DUF6573 family protein from Actinomycetes: a nanobody binder followed edit by edit

The target is a DUF6573 family protein from Actinomycetes, and the sequence used may be only one domain of it.

Target sequence: MTDERDPMRELFGEVIHTYTRAQALADGSLIDVTETAAEAGFRLPVAVTRTVWLRYCEWPEELGTGQSTEGRLWDVLWLAVWAARTAAEPSARITYTLGVVPVDDPEGDPVDVRLWAAITGEGAGGAPVVTIGAPEDW

Starting nanobody, numbered like the target, sequentially along the chain: EVQLVESGGGLVQTGDSLRLSCAASGSISSRDIEAWFRQAPGKQRELVARVTGSGATFYADFAKVRFTISRDTAKQTVYLQMSSLRPEDTAVYYCAVFTPRGDYWGQGTQVTVSS

Computed backbone of the complex, before any changes:
Amino acid sequence: MTDERDPMRELFGEVIHTYTRAQALADGSLIDVTETAAEAGFRLPVAVTRTVWLRYCEWPEELGTGQSTEGRLWDVLWLAVWAARTAAEPSARITYTLGVVPVDDPEGDPVDVRLWAAITGEGAGGAPVVTIGAPEDW
Amino acid sequence: EVQLVESGGGLVQTGDSLRLSCAASGSISSRDIEAWFRQAPGKQRELVARVTGSGATFYADFAKVRFTISRDTAKQTVYLQMSSLRPEDTAVYYCAVFTPRGDYWGQGTQVTVSS
């Protein structure tokens, strides 16, 4: 009779801990791209989600179709800046469309994908930072 | 410094096709966005289409079916192929190049579509 809590512990676990941006960067769920983002005109630290990085940025060189990780990352970042510049009103969250050649169809035509970019207070001490993700990352 | 010169505008009839060209002088980076905008009388300038260095395109809703943006990087020229033109497409069409350091605009070319 003393084991009544074991099923509950298996279902819920221990106290739920807040998952921080620092933890997401450390475990690779977010990839820091601040240096390249600054070249595109971002003024805050910027990270992309692992989903965005693996699907829309990273390009294995052996695929050889003229794509590159650097060029694909640039498009992700610069189109976000451009979308923010051309928006009718400032917003902490925008959505934009990126045409991308999928890694799993490297000789195919670009496919339109929708991304979001958001400013949040997830930085150290509540400092503003930018995250770019896919719809499933929201 | 980049200078942009549009050409190919004119007076056409409803249903016609027209191809606009925008030739760039000066260096355009593979990182720049090239675009077409239009401005009808009494309206704000609006995006028609844009293309990135990787070749990714985007079209305004009114343009998605009837217009095609393309470019010839060797000639540093961007095109707007317009088909099934309608009187509401009447506007001054502007070529633009957007860079992190600054934006460049052409002088515009008039497109007039008669009934």

All structures and binding effects described here were computed; none was measured in an experiment.

The first candidate carried p.Pro100Trp, an edit in the binder's CDR3. In the starting nanobody, Pro100 lay against two aromatic residues of the target, Trp74 and Trp78. The edit is predicted to diminish binding, so the starting design remained the parent. The model found no dependable placement for Trp100. A likely reason is size: tryptophan is far bulkier than proline, and the space beside the two target tryptophans may not admit it.

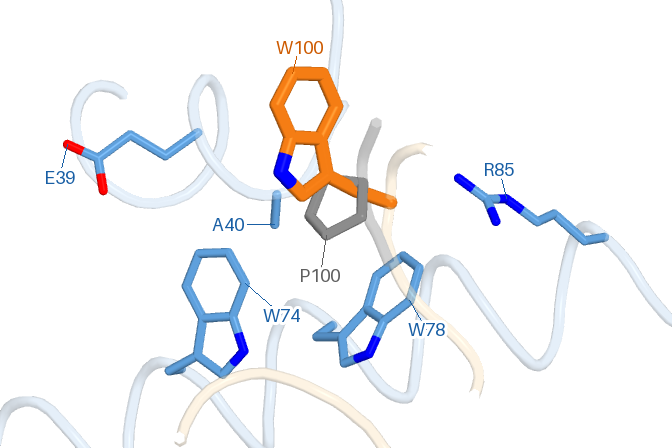
Close-up of p.Pro100Trp, with the old side chain in gray, the new one in orange and target residues Glu39, Ala40, Trp74, Trp78 and Arg85 in blue. The close-ups each come from a single predicted structure, whose polar contacts are dashed; the description keeps to bonds found in a majority of the models.

One position earlier in CDR3, the next candidate carried p.Thr99Trp. Thr99 had made only slight contact with the target's Trp78 and Arg85. Predicted binding was essentially unchanged, and the parent was kept. In the new model, the backbone of Trp99 hydrogen-bonded to target Arg85, but the large side chain showed no steady contact of its own. That may be why so much added aromatic surface brought no predicted gain.

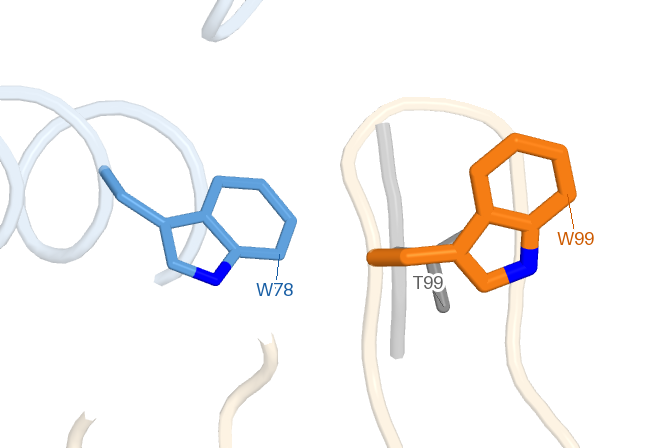
Close-up of p.Thr99Trp, with target residue Trp78 drawn.

At position 100 again, a candidate carried p.Pro100Tyr, replacing the same proline that rested on target Trp74 and Trp78. By the model, it is less likely to bind than the parent, which was therefore retained. Tyr100 could not be placed with confidence. Like tryptophan, tyrosine is a large aromatic residue, so crowding is again a reasonable inference, and its hydroxyl group did not rescue the fit.

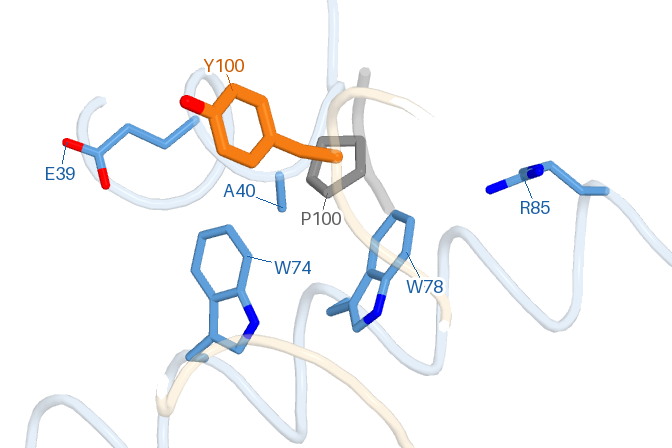
Close-up of p.Pro100Tyr, with target residues Glu39, Ala40, Trp74, Trp78 and Arg85 drawn.

The edit p.Gly55Tyr moved attention to CDR2. Gly55 has no side chain beyond a hydrogen, and it made no steady contact with the target. Predicted binding was improved, and this candidate became the parent. Tyr55 only grazed target Pro110, while binder Arg31 no longer formed its salt bridge with target Glu70. These contacts do not explain the gain well; extra aromatic surface near the edge of the interface is a possible contribution.

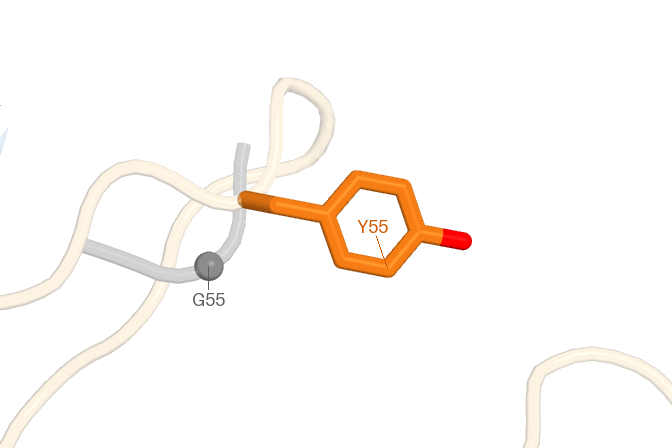
Close-up of p.Gly55Tyr, where no target residue is close enough to be drawn.

With Tyr55 in place, the next candidate carried p.Arg50Ser, also in CDR2. The parent's Arg50 lay against target Leu79 and Trp82, and its side chain hydrogen-bonded to the backbone of target Thr97. The edit is predicted to diminish binding greatly, and the parent stood. The model offered no trustworthy position for Ser50. Serine is short and uncharged, so it probably cannot replace both the packing and the hydrogen bond supplied by the long arginine side chain.

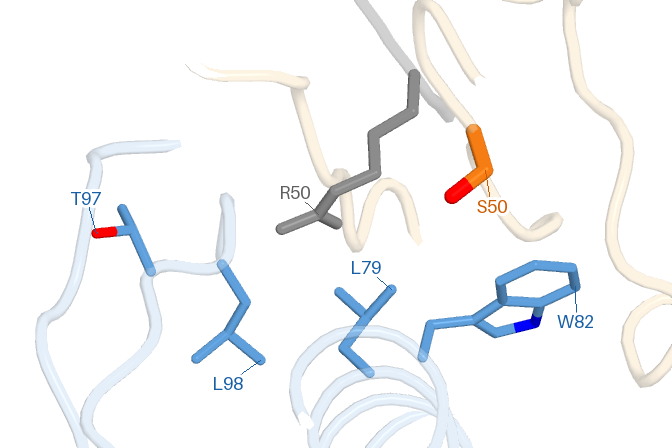
Close-up of p.Arg50Ser, with target residues Leu79, Trp82, Thr97 and Leu98 drawn.

In CDR3, p.Pro100Lys put a long, positively charged side chain where proline had touched target Trp74 and Trp78. Predicted binding was weaker than the parent's, and the edit was not carried forward. Lys100 still lay against Trp78, but the contact with Trp74 was gone. The likely cost is that a flexible charged chain is a poorer match than compact proline for this aromatic surface.

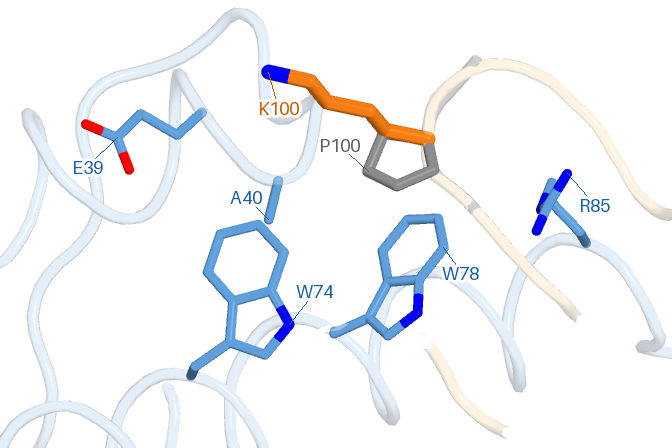
Close-up of p.Pro100Lys, with target residues Glu39, Ala40, Trp74, Trp78 and Arg85 drawn.

A further CDR2 candidate carried p.Thr57Ala. Thr57 was joined to target Gly99 by a hydrogen bond between the two backbones. Predicted binding was about the same, so the parent was left in place. Ala57 came only lightly near target Gly99, Pro110 and Asp112, while the neighboring binder residue Ala56 gained packing against Pro110. That new contact may have offset the lost hydrogen bond, and the threonine side chain appears to matter little here.

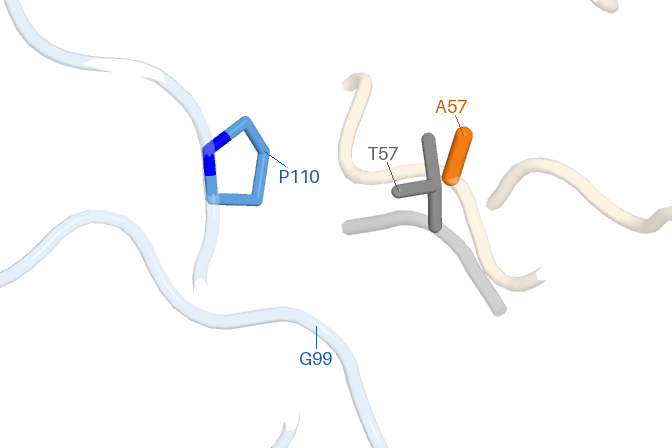
Close-up of p.Thr57Ala, with target residues Gly99 and Pro110 drawn.

The edit p.Tyr55Phe removed just the hydroxyl group from the CDR2 tyrosine already in the parent, which lightly touched target Pro110. The model predicted no clear change in binding, and Tyr55 was retained. Phe55 had no steady contact with the target. Since the two aromatic residues fared alike, the hydroxyl is probably not important at this position.

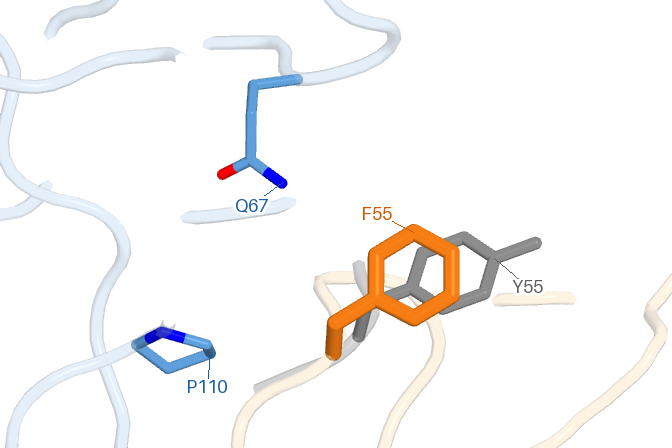
Close-up of p.Tyr55Phe, with target residues Gln67 and Pro110 drawn.

Position 50 of CDR2 was edited again, this time as p.Arg50Gly. As before, the parent's Arg50 packed against target Leu79 and Trp82 and used its side chain to hydrogen-bond to the backbone of Thr97. Predicted binding was reduced, and the parent did not change. Gly50 had no reliably modeled position. Glycine has no side chain with which to make any of those contacts, which fits the loss. The contacts do not show why the predicted drop was smaller than with serine.

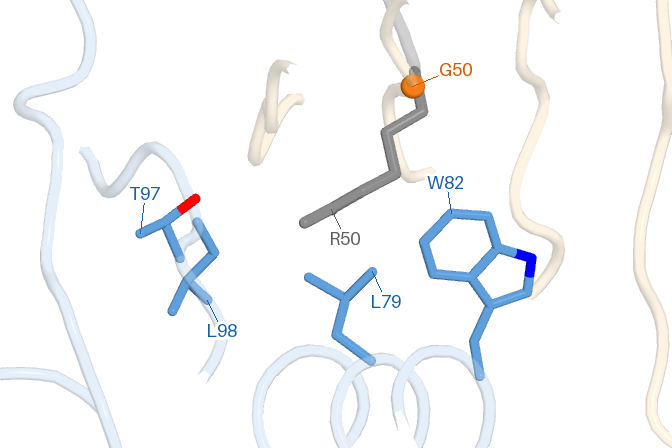
Close-up of p.Arg50Gly, with target residues Leu79, Trp82, Thr97 and Leu98 drawn.

Also in CDR2, p.Ser54Ala took away a small polar group. In the parent, Ser54 hydrogen-bonded through its backbone to target Gln67 and also formed a hydrogen bond to target Asp75. The candidate's predicted binding matched the parent's closely, and the parent was kept. Ala54 made backbone hydrogen bonds to Gln67 and Asp75 and packed against target Arg72 and Asp75; nearby Ala56 also gained packing on target Leu98. The surviving backbone bonds probably explain why losing the serine hydroxyl cost so little.

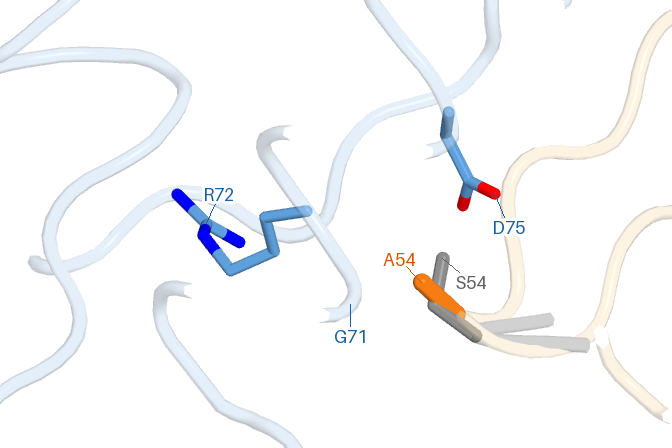
Close-up of p.Ser54Ala, with target residues Gly71, Arg72 and Asp75 drawn.

In CDR1, p.Arg31Val exchanged a charged side chain for a greasy one. Arg31 had formed a salt bridge with target Glu39, hydrogen-bonded through its backbone to Trp74, and packed on that same tryptophan. By the model, this candidate is much less likely to bind, and the parent remained. Val31 had no settled position at the interface. Valine cannot pair with the negative charge of Glu39, so loss of the salt bridge is a likely part of the penalty.

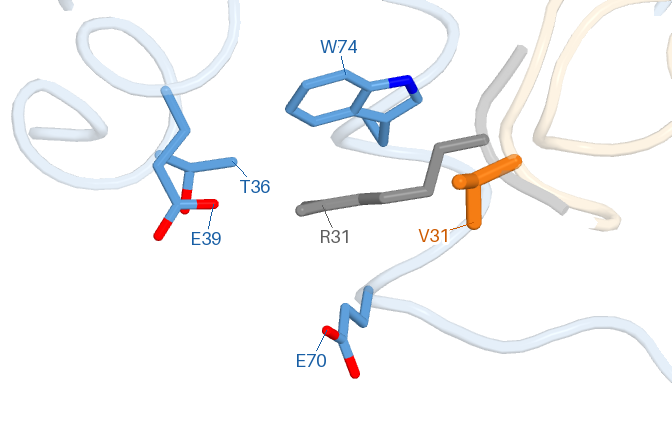
Close-up of p.Arg31Val, with the variant laid onto the earlier design's pose and target residues Thr36, Glu39, Glu70 and Trp74 drawn.

The candidate with p.Phe58Tyr added a hydroxyl group to an aromatic residue of CDR2. Phe58 packed against target Thr97. Predicted binding held level, and the edit was not adopted. Tyr58 kept the same packing on Thr97 and gained no other contact. The shared aromatic ring probably does the work here, with the hydroxyl adding nothing noticeable.

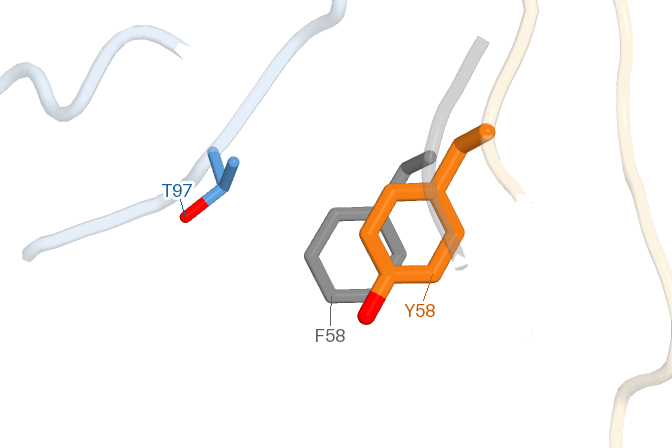
Close-up of p.Phe58Tyr, with target residue Thr97 drawn.

The edit p.Pro100Trp was then tried on the parent that contained Tyr55. Pro100 in CDR3 still lay against target Trp74 and Trp78. Predicted binding was much weaker than the parent's, which stayed in use. As in the starting background, Trp100 lacked a dependable placement. Its bulk remains the simplest explanation, and the change at position 55 did not make it acceptable.

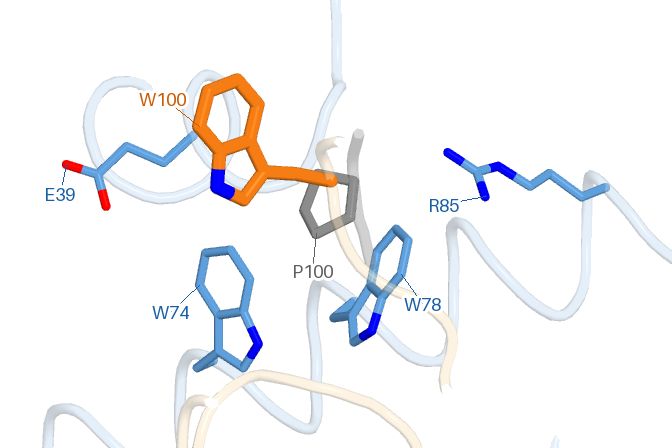
Close-up of p.Pro100Trp in the Tyr55 parent, with target residues Glu39, Trp74, Trp78 and Arg85 drawn.

In CDR1, p.Ile33Phe replaced one hydrophobic residue with another. Ile33 packed on target Trp78, Leu79 and Trp82. The edit is predicted to boost binding, and Phe33 joined Tyr55 in the new parent. Phe33 touched the same three target residues. The contact partners alone do not account for the gain, but a larger aromatic side chain may cover this hydrophobic, tryptophan-rich patch better.

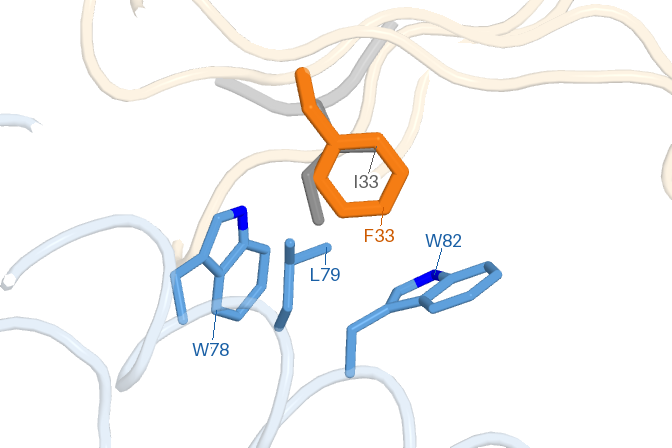
Close-up of p.Ile33Phe, with target residues Trp78, Leu79 and Trp82 drawn.

On that parent, p.Pro100Thr changed the CDR3 proline that contacted target Trp74 and Trp78 to a small residue with a hydroxyl group. This candidate is more likely to bind, by the model, and it became the parent. Thr100 kept packing on both tryptophans. Its compact size probably lets it stay where tryptophan and tyrosine could not be placed. The listed contacts do not show why it surpassed proline.

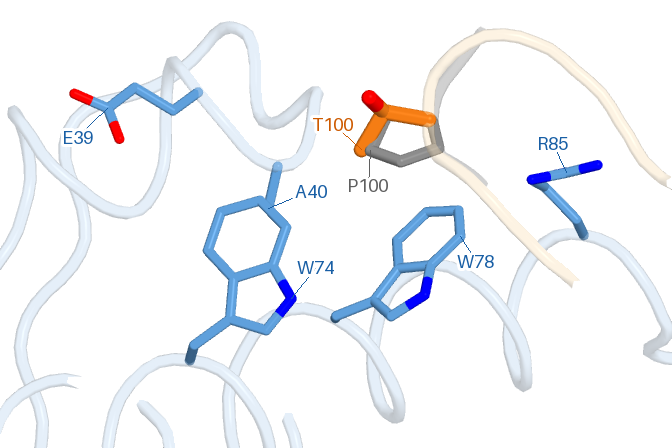
Close-up of p.Pro100Thr, with target residues Glu39, Ala40, Trp74, Trp78 and Arg85 drawn.

A candidate with p.Ser54Gly returned to CDR2. In this parent, Ser54 made a backbone hydrogen bond to target Gln67, a side-chain hydrogen bond to the backbone of Gly71, and a hydrogen bond to Asp75. Predicted binding was reduced, leaving the parent in place. Gly54 made only faint contact with Gln67 and Asp75. Glycine lacks even alanine's small side chain and is more flexible, which may make the local hydrogen bonds harder to hold.

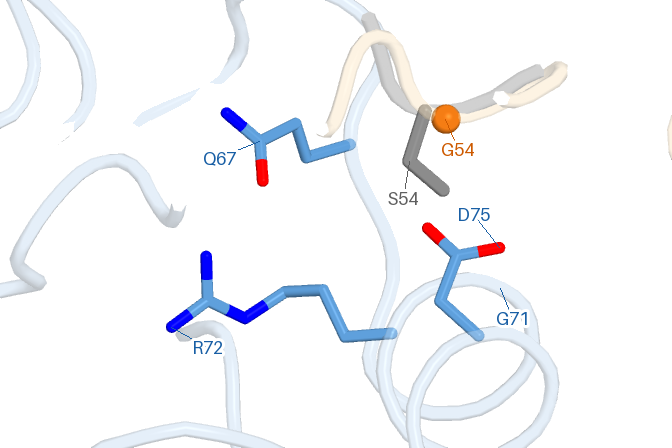
Close-up of p.Ser54Gly, with target residues Gln67, Gly71, Arg72 and Asp75 drawn.

The edit p.Arg31Lys kept a positive charge in CDR1. The parent's Arg31 had a salt bridge with target Glu39, a backbone hydrogen bond to Trp74 and packing against Trp74. Predicted binding was weaker, and Arg31 was retained. Lys31 reproduced every one of those contacts, so they do not explain the loss. Lysine's narrower charged group may be a less effective partner than arginine's broader one, but this is only a tentative inference.

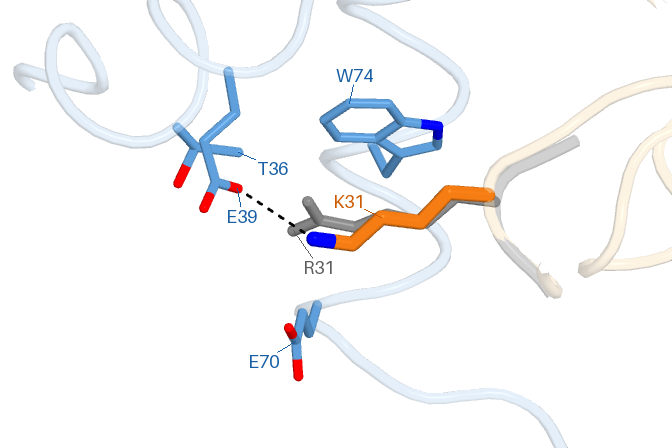
Close-up of p.Arg31Lys, with target residues Thr36, Glu39, Glu70 and Trp74 drawn.

The best design overall was therefore the parent carrying p.Gly55Tyr, p.Ile33Phe and p.Pro100Thr. Its predicted binding was far stronger than that of the starting nanobody, although the model's confidence in the interface was only moderate.

Sequence of the best design: EVQLVESGGGLVQTGDSLRLSCAASGSISSRDFEAWFRQAPGKQRELVARVTGSYATFYADFAKVRFTISRDTAKQTVYLQMSSLRPEDTAVYYCAVFTTRGDYWGQGTQVTVSS

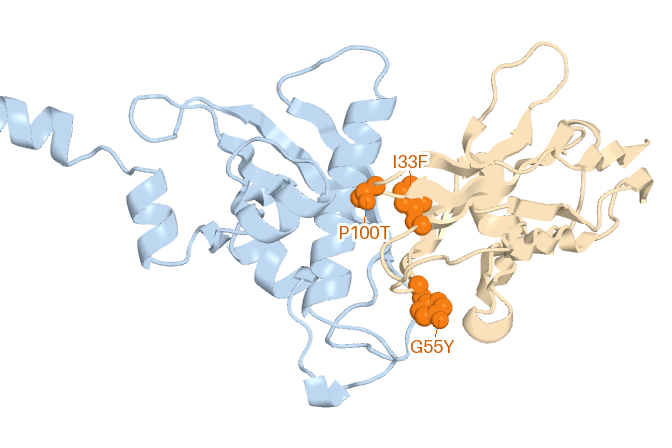
The whole final complex, with the target in pale blue, the binder in pale orange and the side chains that differ from the start shown as orange spheres.

For this target, the predictions favor a binder that covers the hydrophobic patch around Trp74, Trp78, Leu79 and Trp82 while reaching the charged and polar groups around it. At position 33, they favor a large aromatic side chain, with phenylalanine preferred to isoleucine. Position 100 calls for something compact: threonine did best, proline was acceptable, and tryptophan, tyrosine and lysine were all unfavorable. Threonine was tried only after Phe33 and Tyr55 were present, so its advantage over proline may depend on them.

Arginine is favored at positions 31 and 50. At 31, losing the positive charge was very costly, and even lysine fell short. At 50, the short residues serine and glycine could not replace arginine's reach toward Leu79 and the backbone of Thr97. At position 54, serine and alanine were about equally good when compared directly, whereas glycine is best avoided; that last comparison was made in a later parent.

Position 55 favors an aromatic residue over glycine, with tyrosine and phenylalanine nearly interchangeable, though the modeled contacts leave the reason uncertain. Position 58 likewise accepts either of these aromatics against Thr97. Positions 57 and 99 look tolerant of the single edits tried there. In the final model, Phe98 packs on Trp82, Thr52 meets Asp75, Asp103 pairs with Arg85, and Lys64 pairs with Asp112. These are sensible contacts to preserve, but none of those four binder positions was edited, so their importance remains an inference from the modeled structure.